Mutational analysis of a minibinder against an avian fibronectin type-III domain-containing protein

The target was a fibronectin type-III domain-containing protein from Neognathae.

Target sequence: MLVSQRLTGSHWVSGAIPEPRNARITSVNLHSTLHWDPPRFPKENITYTVQYKSTYMLQDSYESLCAGLRLPRCELSSLSAYGDYELRLRAEAGPERSGWLGLRFRPMENTTIGPPEVRLRSEAGALHADFWGPLAERSQGRWPLKQYYGSWKYRILYWRRGSSDTQLASASQVWALGTLGFTPKLSENG

Starting binder sequence: MRTRKVKVELDDGEEIEVTIEEDDDDDGDRFKVIIPIPPDDAAIKIEPLNDDDDVVGVSIARL

In silico complex, binder last:
Amino acid sequence: MLVSQRLTGSHWVSGAIPEPRNARITSVNLHSTLHWDPPRFPKENITYTVQYKSTYMLQDSYESLCAGLRLPRCELSSLSAYGDYELRLRAEAGPERSGWLGLRFRPMENTTIGPPEVRLRSEAGALHADFWGPLAERSQGRWPLKQYYGSWKYRILYWRRGSSDTQLASASQVWALGTLGFTPKLSENG
Amino acid sequence: MRTRKVKVELDDGEEIEVTIEEDDDDDGDRFKVIIPIPPDDAAIKIEPLNDDDDVVGVSIARL
């Protein structure tokens, strides 16, 4: 059996290259990013283009969102949080283009809501707990996430050494509503 | 600023009064809870709930 070195030869280059693979969106608190993997056997100097079209409006053409990208990601947070979009993505190498890979994107429905921030202190024989709701990080600024979803209610559980769990009423979202019931043992945020 | 008081019955039948303070300005979803039980080794779990009562996040804080 002979061992030989394999040399990279010239390739026939058609007018089409393979599409990007495994396109997916990550989204937390309305901060959203499109990720993908490069095409199989990628060409040197590949770049990417991402375009969008709103499904709520009668649009005949896509608009550019990211162009000439060298990295396989595109920020989506400039799109309206309330929109419903068809995204499309392709790879480019000089004059050559892949086909378009399409994804649907609904920011309000596709995002994961992160947990509020909580800080505790003891003062004058009482437990003081400060809560901050999560913030949406948008291209126009940062806003309380609740402004996009309306009011929430909060279930607050308190433990101290040698005592049973205590249930507390909702704090910031519902004025007269108490949350009663047994507190489920849920996994920590993750 | 809005202040609310809520009576909560503990597992042993004791009733306590919890104070909830909410900031009225428009800069966020912020509030304070004051529990008039001396903490020893205390923790709080907070669970935001959506309209369907599904937990959409979890925070745990400890003294």

All structures and effects on binding described here were computed, not measured.

The first design introduced E47Q into the starting binder, which served as the reference. Binder E47 paired its backbone with target R155 and formed a salt bridge to it. Predicted affinity was essentially unchanged. The binder moved somewhat, but glutamine kept the pairing and hydrogen-bonded to R155, suggesting that a neutral partner sufficed.

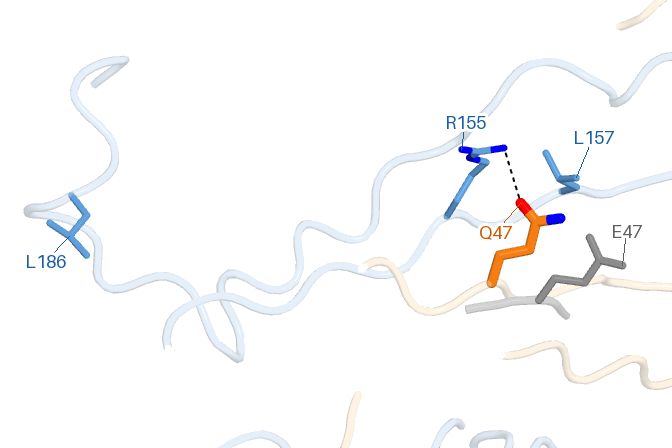
E47Q beside target R155 and L157, with the old side chain gray, the new one orange and target residues blue. In every panel, a dashed line is a polar contact in that particular model; the text counts only contacts that most of the models share.

The next design combined E22Y, V33N and P38R. V33, in the binder's third strand, paired with target A129 and rested against F131, while E22 and P38 only grazed the target. Predicted affinity was much lower, and no reliable complex emerged. Placing polar asparagine against an aromatic ring may have contributed, although the mutations were not separated.

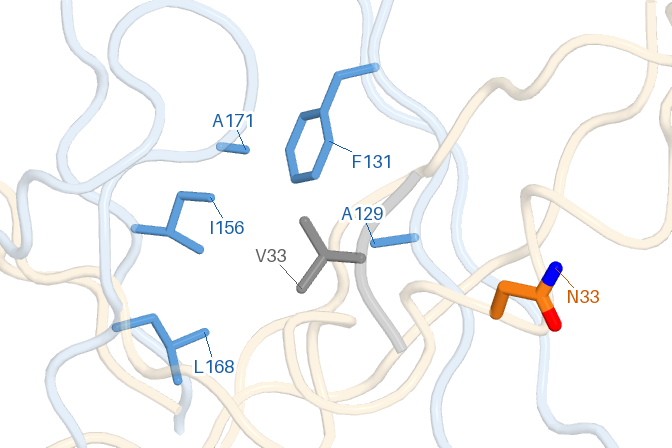
V33N overlaid on the reference pose, near target A129, F131 and I156.

P38Q altered a loop proline that lightly touched target G125, Y158 and R160. This design was expected to be a much weaker binder. Glutamine contacted G125, but the binder was displaced and lost contacts with target L168 and R161. A change in loop shape was possible, but the contacts did not explain so large a drop.

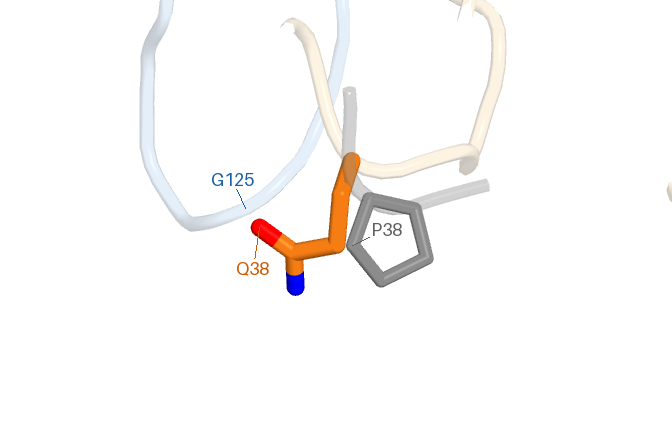
P38Q next to target G125.

I34L and K45F were tested together. I34 lay against target H128, and K45, in the fourth strand, paired with target L157 and reached across W159. Predicted affinity was lower. Both replacements kept these contacts, and leucine added target A126, but the binder shifted and its I35 left target Y158 and L168, which may have outweighed the gain.

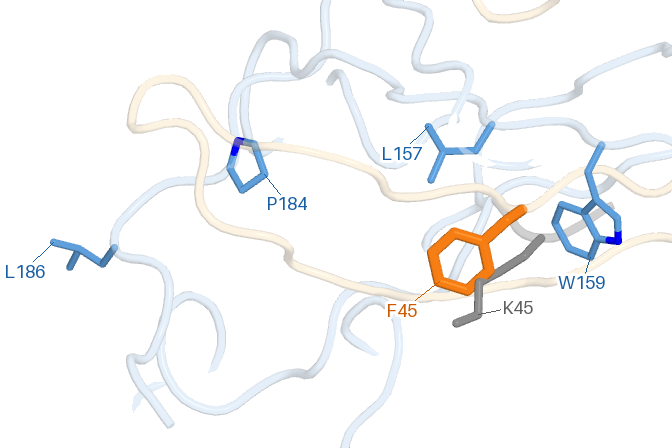
K45F beside target L157 and W159.

Another design carried I44E, D51Y and A61E. I44 contacted target L120 and I156, A61 contacted V118 and L120, and D51 had no consistent partner. Predicted affinity fell sharply, and the binder could not be placed with confidence. Burying two carboxylates against these hydrophobic residues was probably costly.

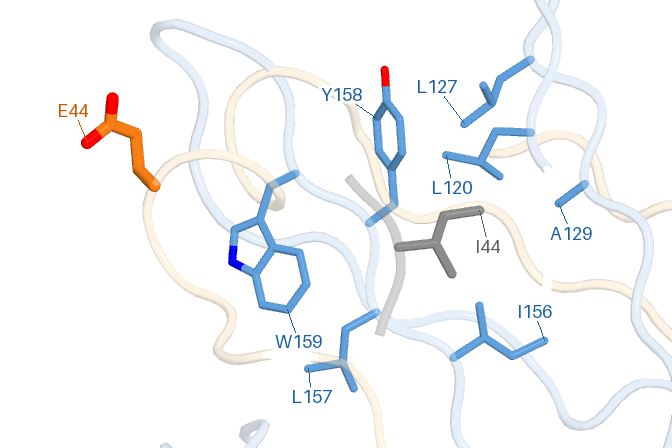
I44E overlaid on the reference pose, among target L120, L127 and I156.

P48Q replaced a fourth-strand proline that sat against target P116 and Y154. The result was expected to be a stronger binder and became the reference. Glutamine retained both contacts and reached target W152. Its greater length, and the backbone NH that proline lacks, may have suited this strand better.

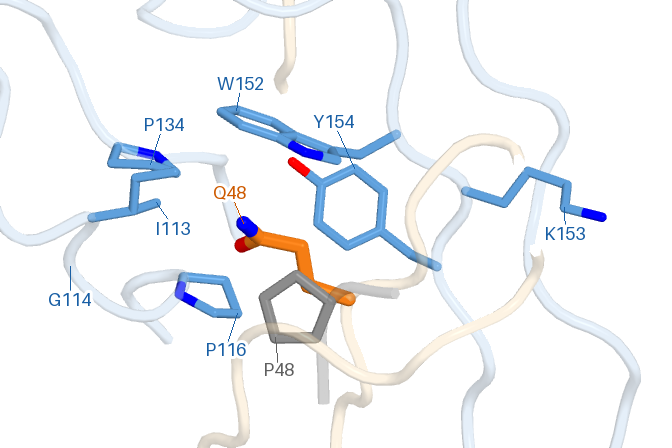
P48Q near target P116, W152 and Y154.

I34W and Q48Y then enlarged the side chain facing target H128 and the one facing P116, W152 and Y154. Predicted affinity was lower. Tryptophan hydrogen-bonded to H128 and tyrosine added target I113 and P134, yet the binder moved and its D29 lost a hydrogen bond to Y154. The rings may have been accommodated at the expense of neighboring contacts.

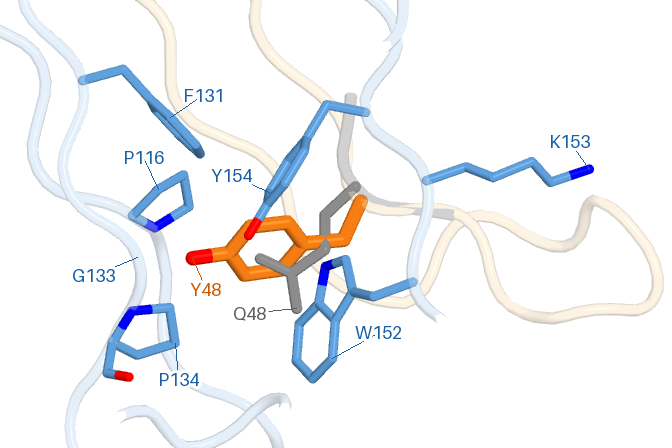
Q48Y near target P116, P134, W152 and Y154, with the reference overlaid on the new pose.

I35Y, I46E and S59F followed. I35 contacted target L127 and Y158, I46 was surrounded by P116, V118, F131, Y154 and I156, and S59 hydrogen-bonded to the P116 backbone. A much weaker binder was predicted, without a dependable binding mode. A buried charge at position 46 was a plausible cause, though either new ring could also have crowded the interface.

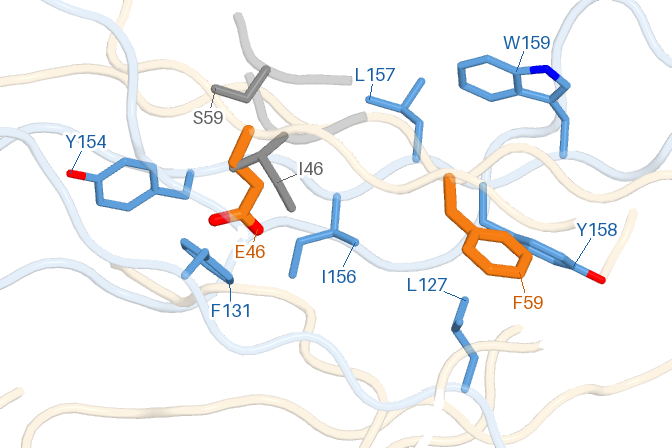
I46E and S59F overlaid on the reference pose, near target F131, Y154 and I156.

V33F and I46K changed two residues that both touched target F131 and I156. Predicted affinity was far lower, and the complex was again uncertain. Lysine, like glutamate, presumably suited the nonpolar surroundings of position 46 poorly, and phenylalanine may have been too large for position 33.

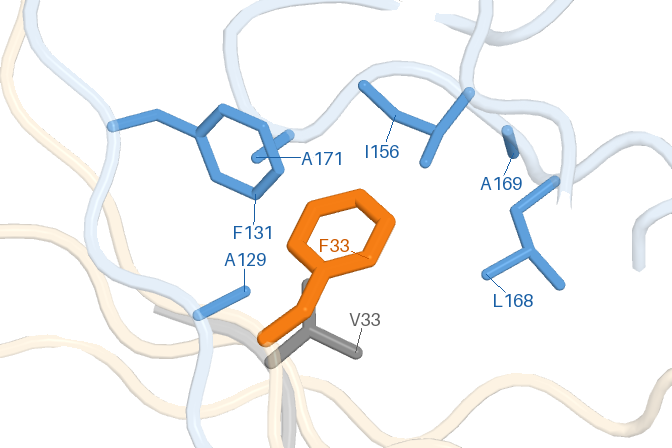
V33F near target A129, F131 and I156.

P38N returned to the loop proline, which now only brushed target G125. Predicted affinity stayed about level. Asparagine made marginal contact with G125 and R160. Proline was therefore apparently dispensable, although the contacts did not reveal why asparagine was tolerated and glutamine was not.

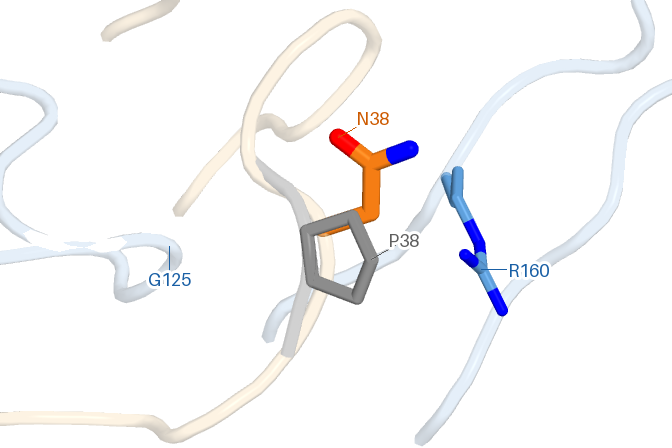
P38N beside target G125 and R160, with the reference overlaid on the new pose.

R4V, D29N and L63P were combined next. R4 had no stable partner, loop residue D29 paired with target G133 and hydrogen-bonded to Y154, and terminal L63 contacted L120, R121 and L127. The design was expected to bind about as well as the reference. Valine reached target P184 and asparagine added a hydrogen bond to the G133 backbone, perhaps offsetting the lost Y154 bond and proline's poorer packing.

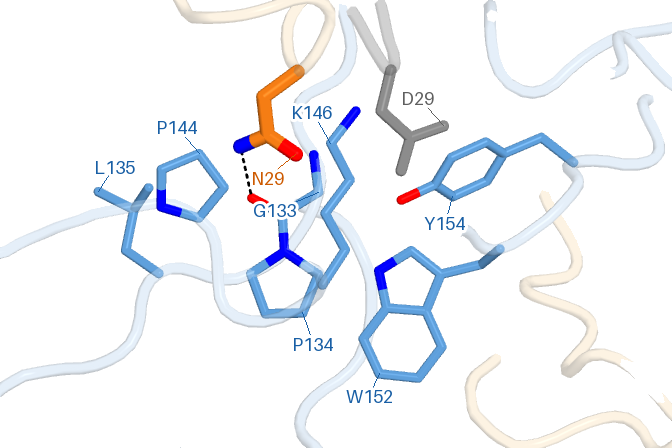
D29N near target G133, P144, K146 and Y154.

The following design contained F31Q, I46Y and V56L. F31 lay against target F131 and Y154, I46 occupied the hydrophobic site beside them, and V56 skimmed W152. Predicted affinity decreased. In a shifted complex, leucine reached target I113, but glutamine lost side-chain contact with F131, and tyrosine missed V118 and Y154. Looser packing around the target's aromatic residues was a likely cause.

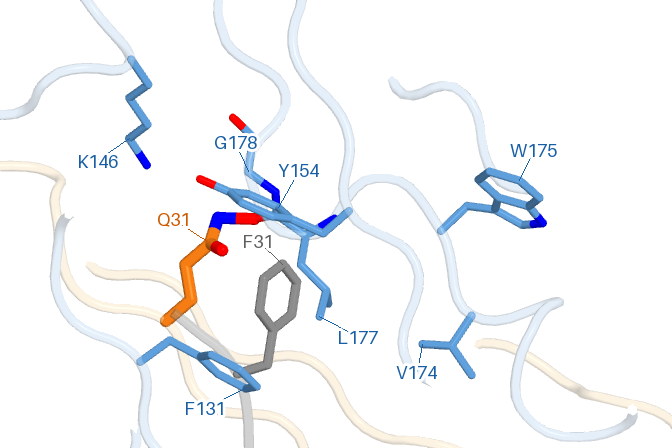
F31Q beside target F131 and Y154.

D29M was paired with R62E. D29 contacted target G133, P144, K146 and Y154, whereas R62 was only loosely near L120 and W159. This design was expected to be a weaker binder. Glutamate formed a salt bridge with target R161, but methionine lost the G133 pairing and the Y154 hydrogen bond, suggesting that the loop needed a short polar residue.

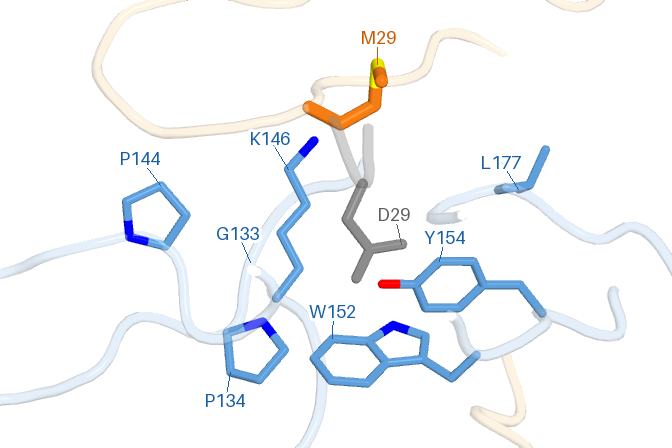
D29M near target G133, P144, K146 and Y154.

V6F, D29N and L49Y came next. V6 lacked a regular partner, D29 held its contacts around target G133, and L49 paired with target K153 and touched R155. Predicted affinity was higher, and all three mutations entered the reference. Phenylalanine reached target F182 and P184, asparagine again bonded to the G133 backbone, and tyrosine lay against K153 and W175. Since D29N had also appeared in a neutral design, the added aromatic surface may have mattered, but no mutation was isolated.

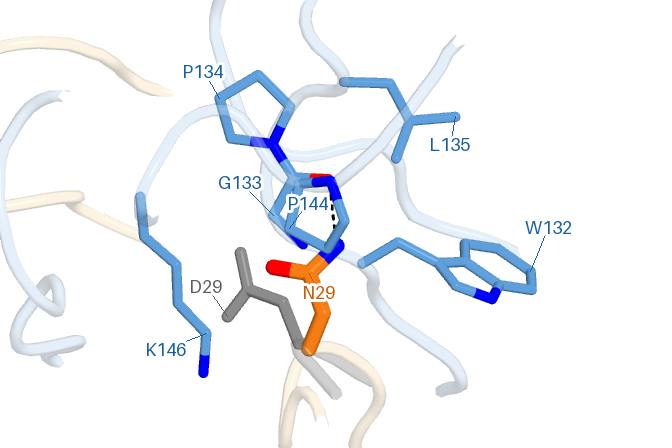
D29N near target G133, P144 and K146, with the preceding reference overlaid on the new pose.

R30H and K45R altered two residues resting on target tryptophans, W132 and W159 respectively. Predicted affinity rose, and this design became the reference. Histidine kept W132 and hydrogen-bonded to target D130, while arginine covered L157 as well as W159. Either the new bond or the broader packing could have been responsible.

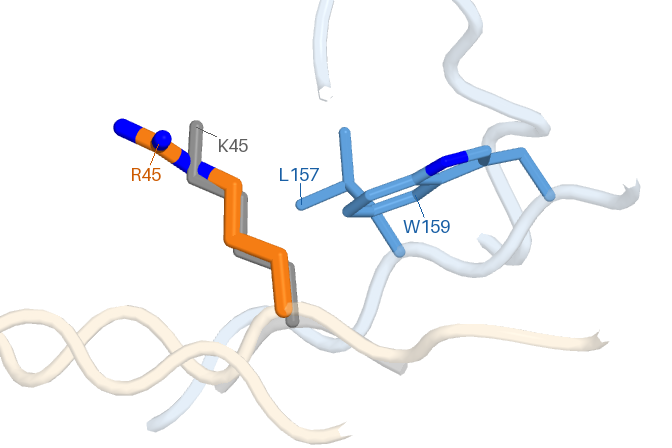
K45R beside target L157 and W159.

H30F, F31I and A61W were then introduced. H30 bonded to target D130, F31 contacted F131 and Y154, and A61 faced V118 and L120. The design was expected to be a far weaker binder. All three replacements still touched these partners, but the D130 hydrogen bond disappeared and binder I46 lost target P116. Crowding by tryptophan or loss of the ring at position 31 may have added to the cost.

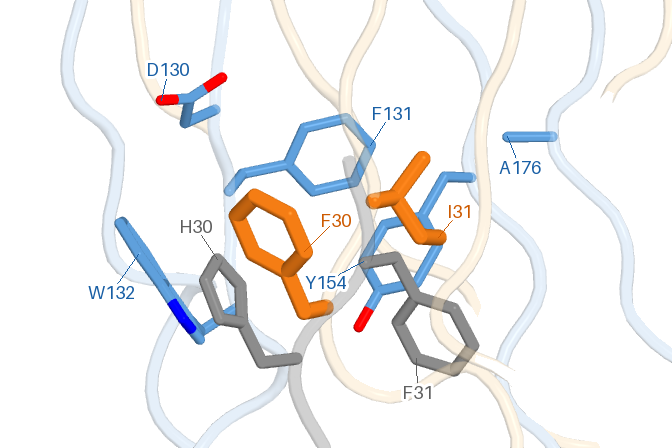
F31I and H30F near target D130, F131, W132 and Y154.

F31L and P38A changed the ring against target F131 and Y154 and the proline now touching R160. Predicted affinity was lower. Alanine settled against target G125, A126 and L127, while neighboring binder P39 lost S122 and G125. Leucine kept F131 but not Y154, consistent with a preference for phenylalanine, although position 31 was never changed alone.

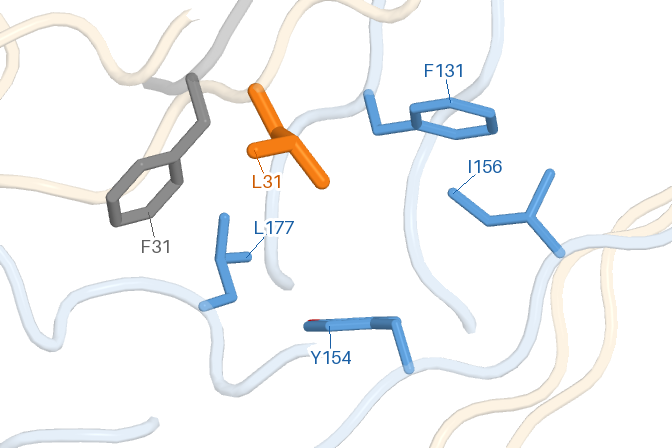
F31L beside target F131 and Y154.

I20D, D51G and V58L affected residues with only faint contacts, to target I156, to Y149 and S151, and to P115 and P116, respectively. Predicted affinity dropped substantially. Aspartate hydrogen-bonded to the backbone of target L177, the other two gained nothing, and binder V33 lost target F131. These changes explained little, though a charge in the second strand may have disturbed the binder's own fold.

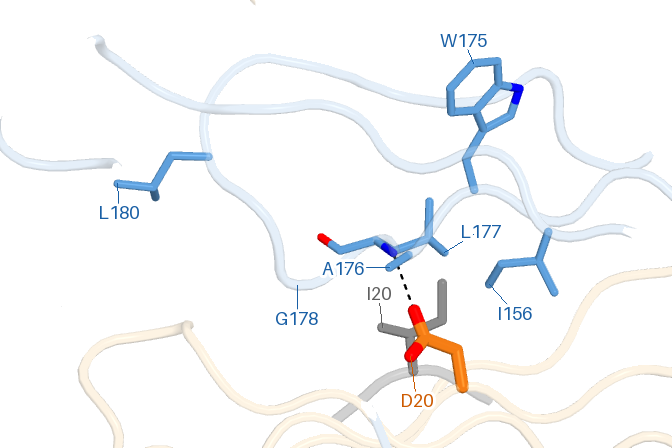
I20D near target I156, A176 and L177.

The best design overall carried V6F, D29N, R30H, K45R, P48Q and L49Y. It had a confidently modelled interface and was expected to be a much stronger binder than the starting sequence.

Final binder sequence: MRTRKFKVELDDGEEIEVTIEEDDDDDGNHFKVIIPIPPDDAAIRIEQYNDDDDVVGVSIARL

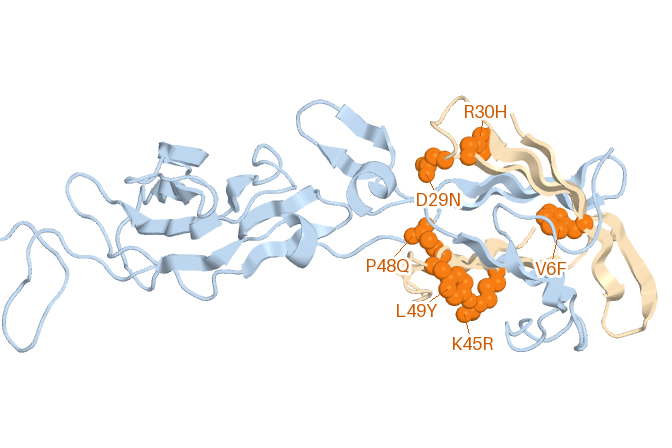
The final complex, with the target pale blue, the binder pale orange and side chains differing from the start shown as orange spheres.

Taken together, the predictions favored a binder that paired backbones with two target strands, using positions 29 to 35 along target G133 to L127 and positions 41 to 49 along R161 to K153. Between these strands, the hydrophobic surface of target V118, L120, L127, F131, Y154 and I156 was best matched by phenylalanine at binder position 31, branched aliphatic residues at 33, 35, 44 and 46, and alanine at 61. Around that core, the favored designs had a short polar residue at 29 and glutamine at 48, along with histidine at 30, arginine at 45 and aromatic residues at 6 and 49, the last four supported only in combination. Position 47 accepted glutamate or glutamine opposite target R155. The predictions argued against glutamine at 38 and, from combined mutations, against charges at 20, 44, 46 or 61, larger rings in the core, and replacement of F31.